The target is an LTXXQ motif family protein from Dysgonomonas, or possibly one domain of it. Its site is a largely helical surface, rich in arginine and lysine, with loops from near both ends of the chain. The binder is an antibody Fv. Every structure and binding effect described here is a computed prediction, with no measurement behind it.

Target sequence: MSNSKFKYTLLTLLLLLSCNIQLLAQKNAFDINDFKKKKAEFIIKKTGLTDAEAKAFIPITNELMDKRFEINREVRKNVRELRKKNNKTEADYERLINESTEAKLKEAQLNKEYLVKFKKVLSAEKIYKYLQAEEDFMKQTLSNRHGRK

Starting antibody: VH: DVQLQESGPSLVKPSQTLSLTCSVTGDSITDDSWSWIRKFPGNRLEYMGFVDYTGDPYYNPSLKSRISITRDTSKNQYYLDLNSVTTEDTATYYCANAGGDYWGQGTLVTVSA VL: DIVLTQSPATLSVTPGNSVSLSCRASQSISKYLHWYQQKSHESPRLLIKYANSLESGIPSRFSGSGSGTDFTLSINSVETEDFGMYFCQQVYQLPFTFGGGTKLEIK

Backbone model:
Amino acid sequence: MSNSKFKYTLLTLLLLLSCNIQLLAQKNAFDINDFKKKKAEFIIKKTGLTDAEAKAFIPITNELMDKRFEINREVRKNVRELRKKNNKTEADYERLINESTEAKLKEAQLNKEYLVKFKKVLSAEKIYKYLQAEEDFMKQTLSNRHGRK
Amino acid sequence: DVQLQESGPSLVKPSQTLSLTCSVTGDSITDDSWSWIRKFPGNRLEYMGFVDYTGDPYYNPSLKSRISITRDTSKNQYYLDLNSVTTEDTATYYCANAGGDYWGQGTLVTVSA
Amino acid sequence: DIVLTQSPATLSVTPGNSVSLSCRASQSISKYLHWYQQKSHESPRLLIKYANSLESGIPSRFSGSGSGTDFTLSINSVETEDFGMYFCQQVYQLPFTFGGGTKLEIK
């Protein structure tokens, strides 16, 4: 199995275990404004949003991103602390697993609430394309930082 | 525990390059992003830039023509080079991780003829 | 550059009283703001991340609030070890600028 297939399998597992923006924020100083701008450009290109649609929609998805970031605050703190702890315990791992699972539940509920907001400004077809474009953007962003091309 | 230590000259002449080293212990520099910050006389802090966990640098635009931040993962060190210094570059220079959790003790660098 | 304006520049307080320090951003930065304390001859000490998240080891008398452009660091029942400089830093966009600081001093 090639290194590229192994890399994408590991990346897929990481995306399943934690939010993609949380992984980026965990390891570096992070220009969230620049990230939002680049993500918006990518989404508009991939979904074919009109100027009117983008003006109405992009602020909503930016707000969702900020709320996802806030929901994961304790998870990011606990992951950072666990990495630096010399004697990791079962209690440490249990806390991380429980908090990560709770954060995913909160994010899913938040996504459901925002789907209602998305439907007010976009067709279902464009919402579907947006969801795929967002996933593609995050995979591209994580691959570029890991692959260094 | 994570510790950062600045090292380098305390006196640099105008027009020369200011070069500082930050030595990191207790963490791998590939597991975080690493910043340089300076404090001028009068308590003004200036964010200079950082190198991220993949080795890519990001700079304050006001310094972009003069600044370089690099790292050496085998030595667990990262570096500041500031070209063409003037007396206005006199400051206490700090290294810190990008999250602000860990700071070096700071090193005063005076630019004087 | 995002300008952070801290006020007051100097705040005199009797130990035991409570204070609030202000940081105002020149544009919305959501909650992407940190607070630091710096005592004489020391490195900055992170108190609060992301407007309101208190760091481990920081006394609970410190708290942060705000979003958008207006942010507050509150210290309930100031203790003698709390005197020094306080800085806010925005972490929303490069350069991650600092405020000019508030000096907290004994009245």
């Amino acid at each position: 199995m090639s290194n590229s297939k192994f890399k994408y399998t590991l990346l897929t597992l990481l995306l399943l275990l934690s939010c993609n923006i949380q992984l980026l924020a965990q390891k570096n100083a992070f220009d969230i404004n620049d990230f939002k701008k680049k993500k918006a450009e990518f989404i508009i290109k991939k979904t074919g949003l009109t100027d009117a649609e983008a003006k109405a929609f992009i602020p909503i998805t930016n707000e969702l991103m900020d709320k996802r970031f806030e929901i994961n605050r304790e998870v990011r703190k606990n992951v950072r602390e666990l990495r630096k702890k010399n004697n990791k315990t079962e209690a440490d791992y249990e806390r991380l697993i429980n908090e990560s699972t709770e954060a995913k539940l909160k994010e899913a509920q938040l996504n459901k609430e925002y789907l209602v907001k998305f439907k007010k400004v976009l067709s279902a077809e464009k919402i579907y394309k947006y969801l795929q474009a967002e996933e593609d953007f995050m995979k591209q962003t994580l691959s570029n930082r890991h692959g260094r091309k | 525990d994570v510790q950062l230590q600045e090292s380098g000259p305390s006196l640099v002449k105008p027009s020369q390059t200011l070069s500082l080293t930050c030595s990191v212990t207790g963490d791998s520099i590939t597991d975080d992003s690493w910043s340089w910050i300076r404090k001028f006389p009068g308590n003004r802090l200036e964010y200079m830039g950082f190198v991220d966990y993949t080795g890519d640098p990001y700079y304050n635009p006001s310094l972009k023509s003069r600044i370089s931040i690099t790292r050496d993962t085998s030595k667990n060190q990262y570096y500041l080079d500031l070209n063409s210094v003037t007396t206005e570059d006199t400051a206490t220079y700090y290294c810190a991780n990008a999250g602000g959790d860990y700071w070096g003790q700071g090193t005063l660098v005076t630019v004087s003829a | 550059d995002i300008v952070l304006t801290q006020s007051p520049a100097t705040l005199s307080v009797t130990p035991g009283n409570s204070v609030s320090l202000s940081c105002r951003a020149s544009q919305s930065i959501s909650k992407y703001l940190h607070w630091y304390q710096q005592k004489s001859h020391e490195s900055p000490r992170l108190l609060i991340k992301y407007a309101n998240s208190l760091e481990s080891g920081i006394p609970s008398r410190f708290s942060g609030s705000g979003s958008g452009t207006d942010f507050t660091l509150s210290i309930n029942s100031v203790e003698t070890e709390d005197f020094g400089m306080y800085f806010c830093q925005q972490v929303y966009q490069l350069p991650f600028t600092f405020g000019g600081g508030t000096k907290l001093e004994i009245k």

Heavy and light chain residues carry the prefixes H: and L:, numbered sequentially along each chain. Residues without a prefix belong to the target. Each design is built on, and compared with, the best one so far: the parent.

The first design is H:F50D/L:Y50E. H:F50, in CDR-H2, packs against A29, and L:Y50, in CDR-L2, against F69. The pair is predicted to enhance binding and becomes the parent. H:D50 forms a salt bridge with R148. L:E50 keeps the F69 contact, adds packing and a backbone hydrogen bond with R73, and pairs its charge with R73 and R76. Acids placed beside arginines probably outweigh the R145 contacts that CDR-H2 loses, though either replacement could account for the gain.

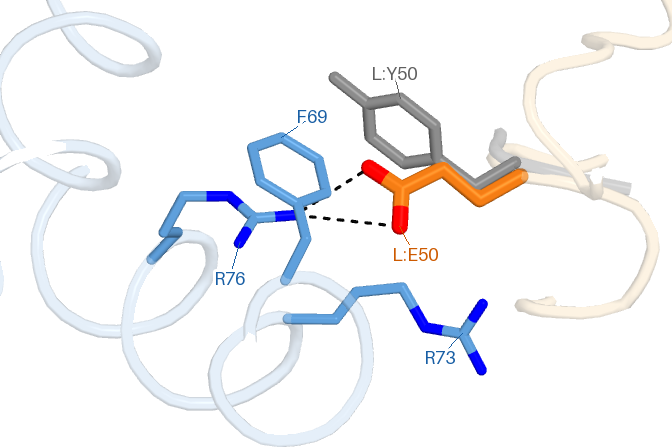
L:Y50E with F69, R73 and R76, showing the old side chain in gray, the new one in orange and the target in blue. Only one of the repeated predictions is pictured each time, with dashes for its possible hydrogen bonds; a bond that most other predictions lack is treated as absent in the text.

L:Y32F/L:L94E changes CDR-L1 and CDR-L3. L:Y32 lies against I32, D66 and F69 and hydrogen bonds to D66, while L:L94 has packing and a backbone hydrogen bond with D31. With these replacements, predicted binding is greatly diminished, and no reliable pose emerges. Phenylalanine lacks the hydroxyl for D66, and glutamate would put a negative charge beside D31. Either could be responsible.

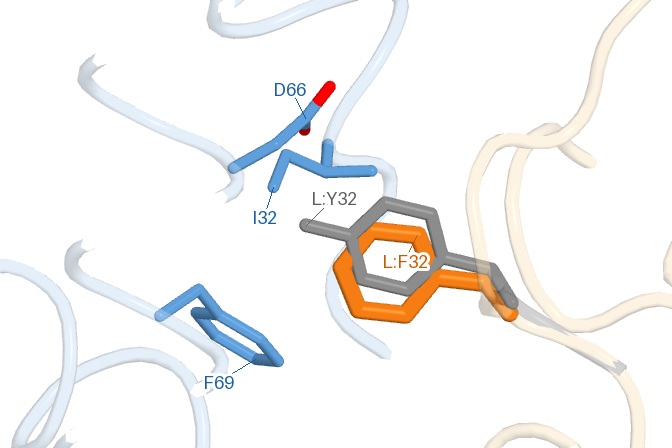
L:Y32F laid onto the parent's pose, with I32, D66 and F69.

In H:D56E/L:Y92F, the original aspartate touches H146 and makes a backbone hydrogen bond with R148. The tyrosine packs on I32 and N33, bonds backbone to backbone with both, and has a further hydrogen bond to N33. Predicted binding goes down sharply. H:E56 only grazes R148, and L:F92 keeps its packing but loses its hydrogen bonding to N33. The longer acid may fit the target's C-terminal loop poorly, but its effect is not isolated.

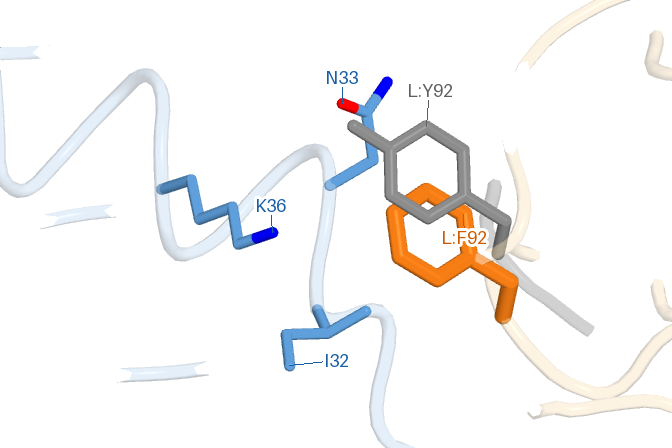
L:Y92F with I32, N33 and K36.

Next comes L:E50Y/L:L94K, which replaces the glutamate facing F69, R73 and R76 and the leucine resting on D31. The modeled effect is a severe impairment of binding. The pose shifts, leaving L:Y50 just brushing E70, I71 and K106, and L:K94 just brushing E63 and D66. H:D101 also loses its salt bridge to R80. Giving up the acid beside the arginines is a plausible cause, as is disturbing the leucine, since lysine forms no bridge to D31.

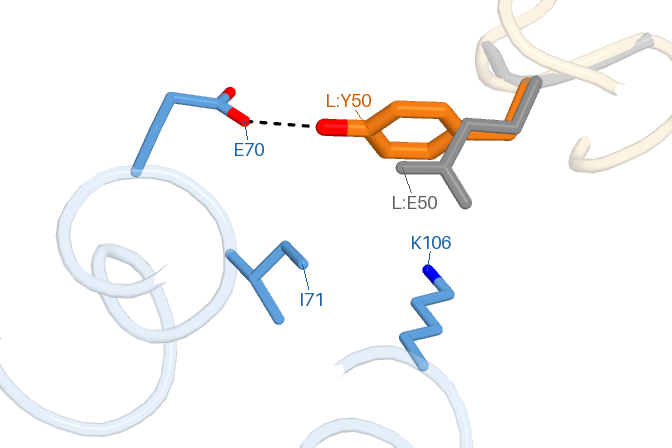
L:E50Y with E70, I71 and K106, with the parent laid onto the new pose.

H:D52E/L:Y92W enlarges an aspartate that only skims N28, H146 and R148, along with the tyrosine on I32 and N33. In their presence, computed binding appears diminished. H:E52 gains a salt bridge to R145 and L:W92 reaches K36, but the tryptophan's only remaining hydrogen bonding is to the N33 backbone. L:E50 also loses its backbone bond to R73. The extra bulk may cost more in fit than the new bridge returns.

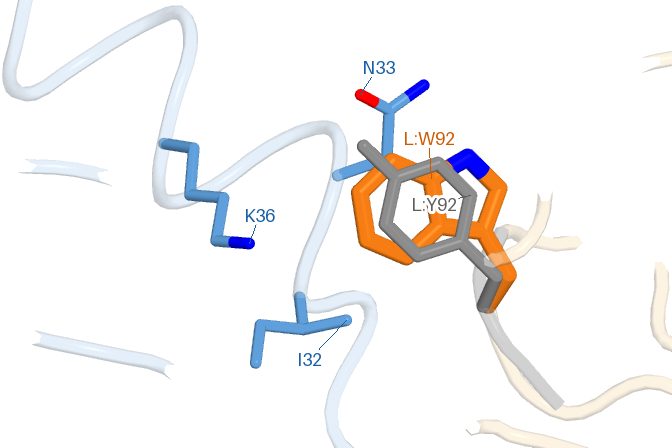
L:Y92W with I32, N33 and K36.

H:S33A/H:D52F pairs that lightly engaged aspartate with a CDR-H1 serine, which packs on N28 and A29 and hydrogen bonds to the backbone of K27 and A29. Binding is predicted to fall steeply, and the complex cannot be placed with confidence. Alanine has no hydroxyl to hold the target's backbone, and a phenyl ring may crowd the neighboring loops.

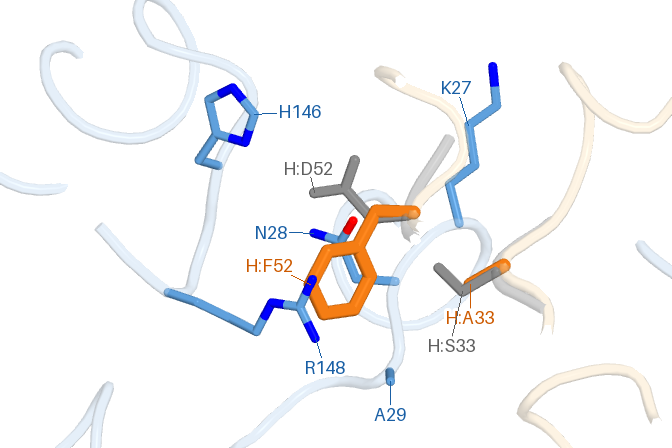
H:S33A/H:D52F laid onto the parent's pose, with K27, N28, A29, H146 and R148.

H:D31S/H:D50F removes an acid in faint contact with K27 and R83 and the acid bridging to R148. This is predicted to impair binding. The antibody adopts a different pose, with H:S31 making a backbone hydrogen bond to N33 and H:F50 packing on F30. Losing negative charge against a basic surface is a likely reason, consistent with the first design's move in the opposite direction.

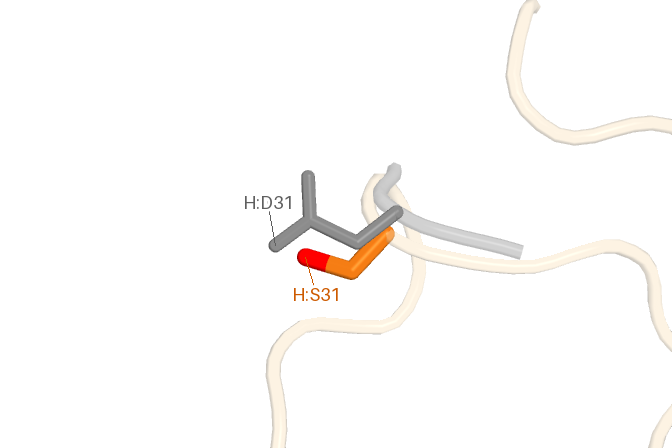
H:D31S, with the parent laid onto the new pose and no target residue near enough to draw.

Both replacements in L:Y92F/L:F96L sit in CDR-L3, where the tyrosine holds I32 and N33 and the phenylalanine covers A29. With this pair, modeled binding is much weaker. L:F92 keeps the backbone bonds and packing but drops the additional bond to N33, and L:L96 finds no lasting contact. The pose shifts and H:Y53 leaves N28 and R145. Leucine may be too small to reach A29, although L:Y92F has now appeared in two poorly scoring designs and could share the blame.

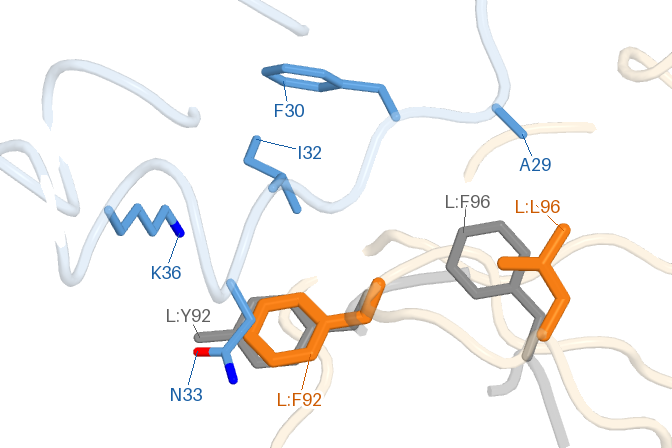
L:Y92F/L:F96L with A29, F30, I32, N33 and K36.

L:S30R/L:Y92Q replaces a CDR-L1 serine hydrogen bonded to D66 and, again, the tyrosine on I32 and N33. Predicted binding drops a long way, with no dependable pose to inspect. Arginine complements D66 in charge but may be too long for the serine's spot, and glutamine offers less nonpolar surface to I32.

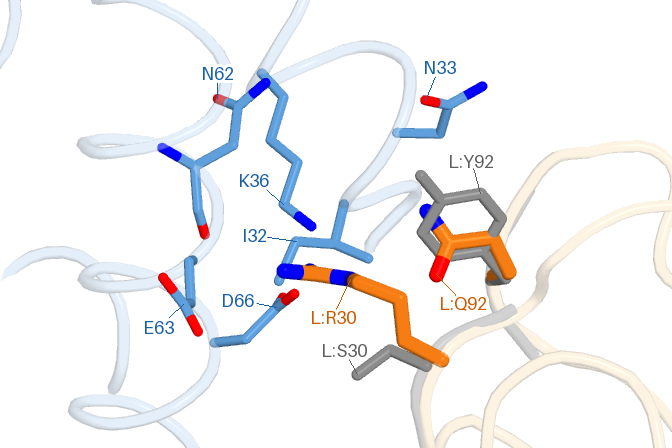
L:S30R/L:Y92Q laid onto the parent's pose, with I32, N33, K36, N62, E63 and D66.

L:S53G/L:E55D trims two CDR-L2 residues: a serine against R73 and a glutamate that, in this parent, hardly reaches R80. The prediction leaves binding essentially unaffected, and the parent stays. L:G53 just grazes R73 and L:D55 does the same with K77, suggesting that neither original side chain contributes much.

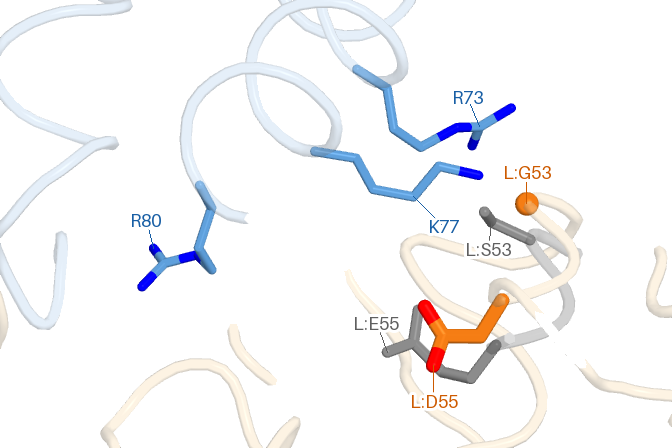
L:S53G/L:E55D with R73, K77 and R80.

In H:Y102I/L:V91I, the CDR-H3 tyrosine packs on and hydrogen bonds to K84, and the CDR-L3 valine is in marginal contact with F30. Computed binding appears about the same with both replaced, so neither is kept. H:I102 still packs on K84, and L:I91 remains marginal. Neighboring H:D101 picks up a salt bridge to K84, which may offset the lost hydrogen bond.

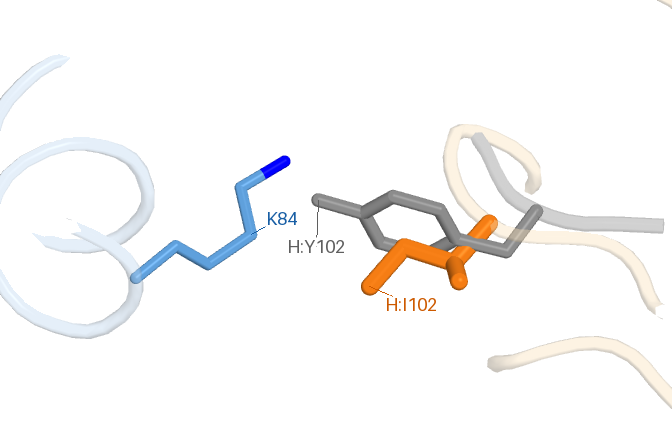
H:Y102I with K84.

H:D32Y/L:Y32W puts larger rings in place of an aspartate skimming Q26 and K27 and the tyrosine set among I32, D66 and F69. Binding goes down markedly in the prediction. H:Y32 hydrogen bonds to R83, and L:W32 keeps I32 and F69 but loses D66. The pose shifts, breaking the bond from H:S33 to K27 and the bridge from H:D101 to R80. Either ring could be displacing the antibody, and as with L:Y32F, the hydroxyl for D66 is gone.

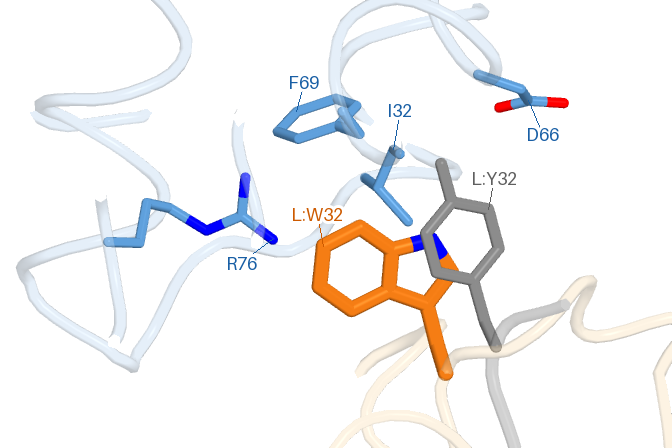
L:Y32W with I32, D66, F69 and R76.

H:D52Q/L:Y92L returns to the aspartate near N28, H146 and R148 and the tyrosine on I32 and N33. The modeled effect on binding is negligible, and the parent is retained. H:Q52 packs on N28, while L:L92 preserves the packing and backbone bonds with I32 and N33. Unless H:Q52 is compensating, L:92 needs neither a ring nor the additional N33 bond. That points toward the partner replacements in the L:Y92F designs, though it does not settle the matter.

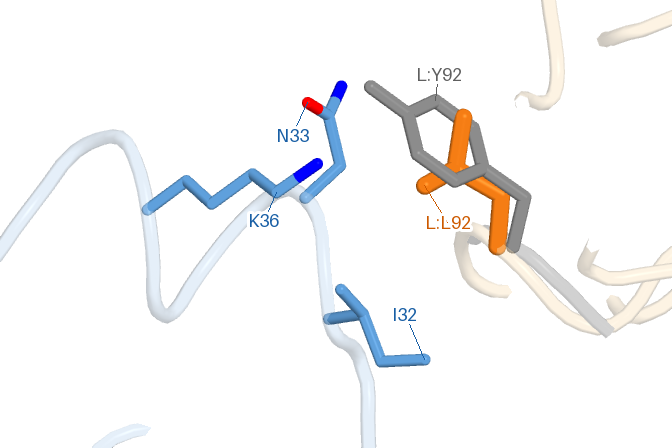
L:Y92L with I32, N33 and K36.

H:Y58F/L:K31M changes a CDR-H2 tyrosine at the fringe of R148 and a CDR-L1 lysine that forms a salt bridge with E70. With these in place, predicted binding is enhanced, and this design becomes the parent. H:F58 stays peripheral, while L:M31 packs across D66, F69 and E70. Elsewhere, H:D31 gains a salt bridge to K27 and H:Y53 lets go of R145. Methionine's flexible, nonpolar chain may be worth more here than an exposed ion pair, and it removes a positive charge near a basic helix. The two replacements are not tested separately, however.

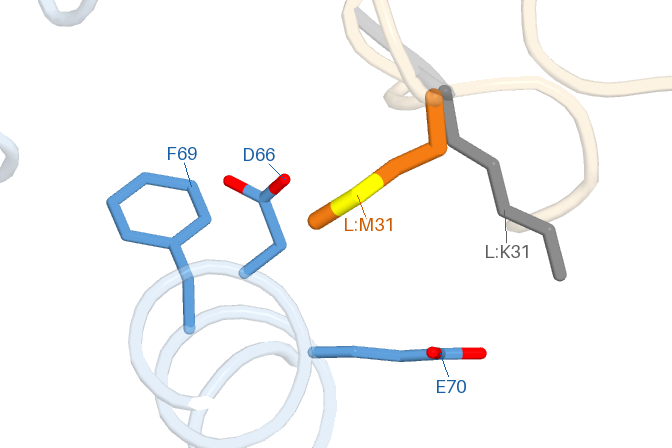
L:K31M with D66, F69 and E70.

H:D56L/H:D101Y replaces the aspartate that now hydrogen bonds to H146, with a backbone bond to R148, and the CDR-H3 aspartate paired with R80. Predicted binding falls heavily, and no convincing pose is found. Both replacements trade a short acid for a bulkier neutral side chain, probably sacrificing polar anchors in separate parts of the site.

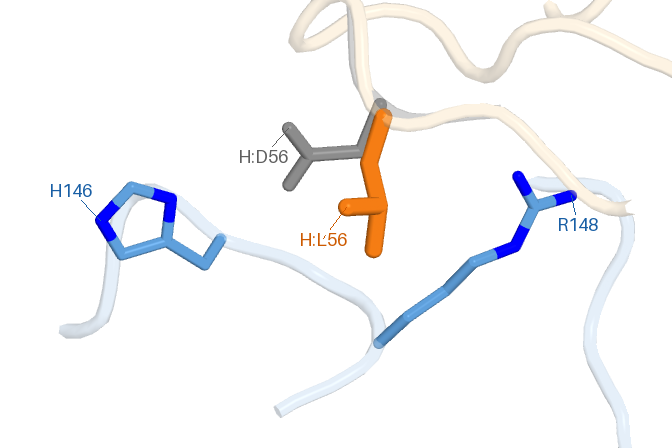
H:D56L laid onto the parent's pose, with H146 and R148.

In H:T54F/L:N52F, the threonine lightly touches R145, H146 and G147, and the asparagine hydrogen bonds to R73. The pair is predicted to weaken binding. H:F54 packs on R145 and L:F52 on R73, but hydrogen bonds to R73 vanish from both L:52 and the L:E50 backbone. H:D31 loses K27, and H:Y53 loses N28. Rings can lie favorably against arginine, yet here they seem not to repay the contacts they disturb.

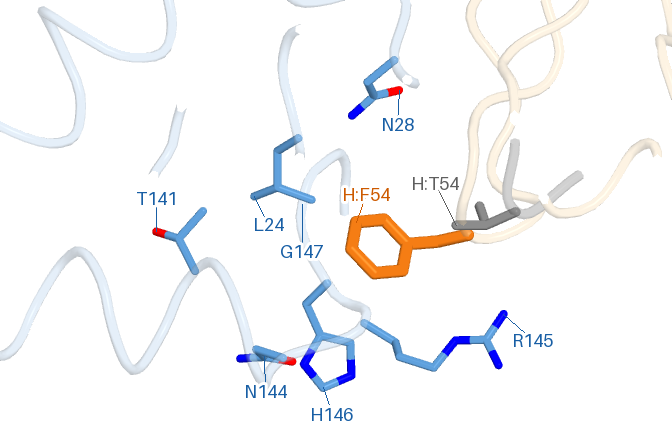
H:T54F with L24, N28, T141, N144, R145, H146 and G147.

H:Y53S/L:Y32K replaces the CDR-H2 tyrosine lying on K27 and N28 and the CDR-L1 tyrosine that engages I32, D66 and F69. Without them, computed binding is greatly diminished and the pose is unresolved. Serine gives up most of the packing surface. Lysine could in principle pair with D66, but probably cannot stand in for a ring between I32 and F69.

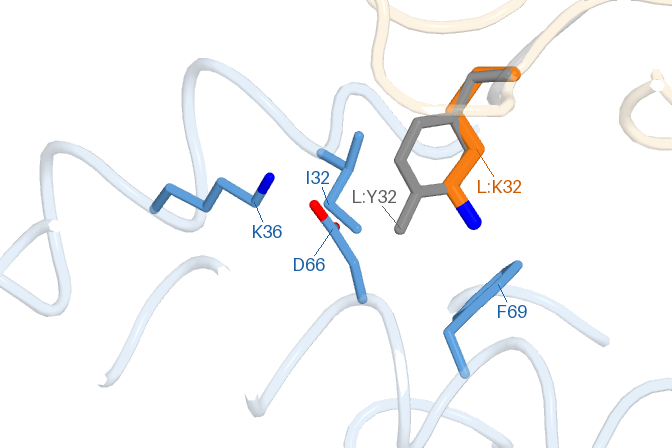
L:Y32K laid onto the parent's pose, with I32, K36, D66 and F69.

The best design overall carries H:F50D/H:Y58F/L:K31M/L:Y50E. It is predicted to bind far better than the starting antibody, with moderate confidence in the modeled interface.

Final antibody: VH: DVQLQESGPSLVKPSQTLSLTCSVTGDSITDDSWSWIRKFPGNRLEYMGDVDYTGDPFYNPSLKSRISITRDTSKNQYYLDLNSVTTEDTATYYCANAGGDYWGQGTLVTVSA VL: DIVLTQSPATLSVTPGNSVSLSCRASQSISMYLHWYQQKSHESPRLLIKEANSLESGIPSRFSGSGSGTDFTLSINSVETEDFGMYFCQQVYQLPFTFGGGTKLEIK

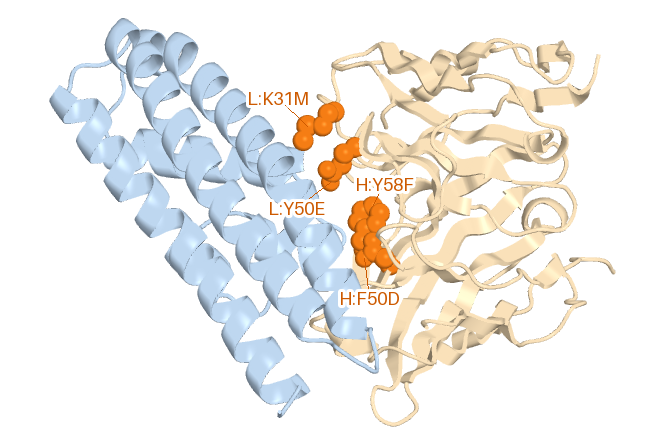
The whole final complex, with the target in pale blue, the antibody in pale orange and side chains that differ from the start as orange spheres.

The predictions favor acids facing this target's basic residues: L:E50 at R73 and R76, H:D50 at R148 and H:D101 at R80, with H:D56 holding H146 and R148 through hydrogen bonds. Around I32, D66 and F69, they favor methionine at L:31 and tyrosine at L:32, which supplies both a ring and a hydroxyl. Along the stretch from K27 to N33, they favor the small hydrogen-bonding H:S33 and packing from H:Y53, L:L94 and L:F96, while tyrosine or leucine at L:92 preserves the backbone pairing. L:53, L:55, L:91 and H:102 appear more forgiving.

The changes to avoid are removing those acids, putting a charge at L:94, replacing L:Y32, and adding bulky rings where small polar residues sit. Because every design changes two residues, these preferences are inferences from pairs. Across them, a new contact tends not to improve predicted binding when it comes at the expense of the existing fit.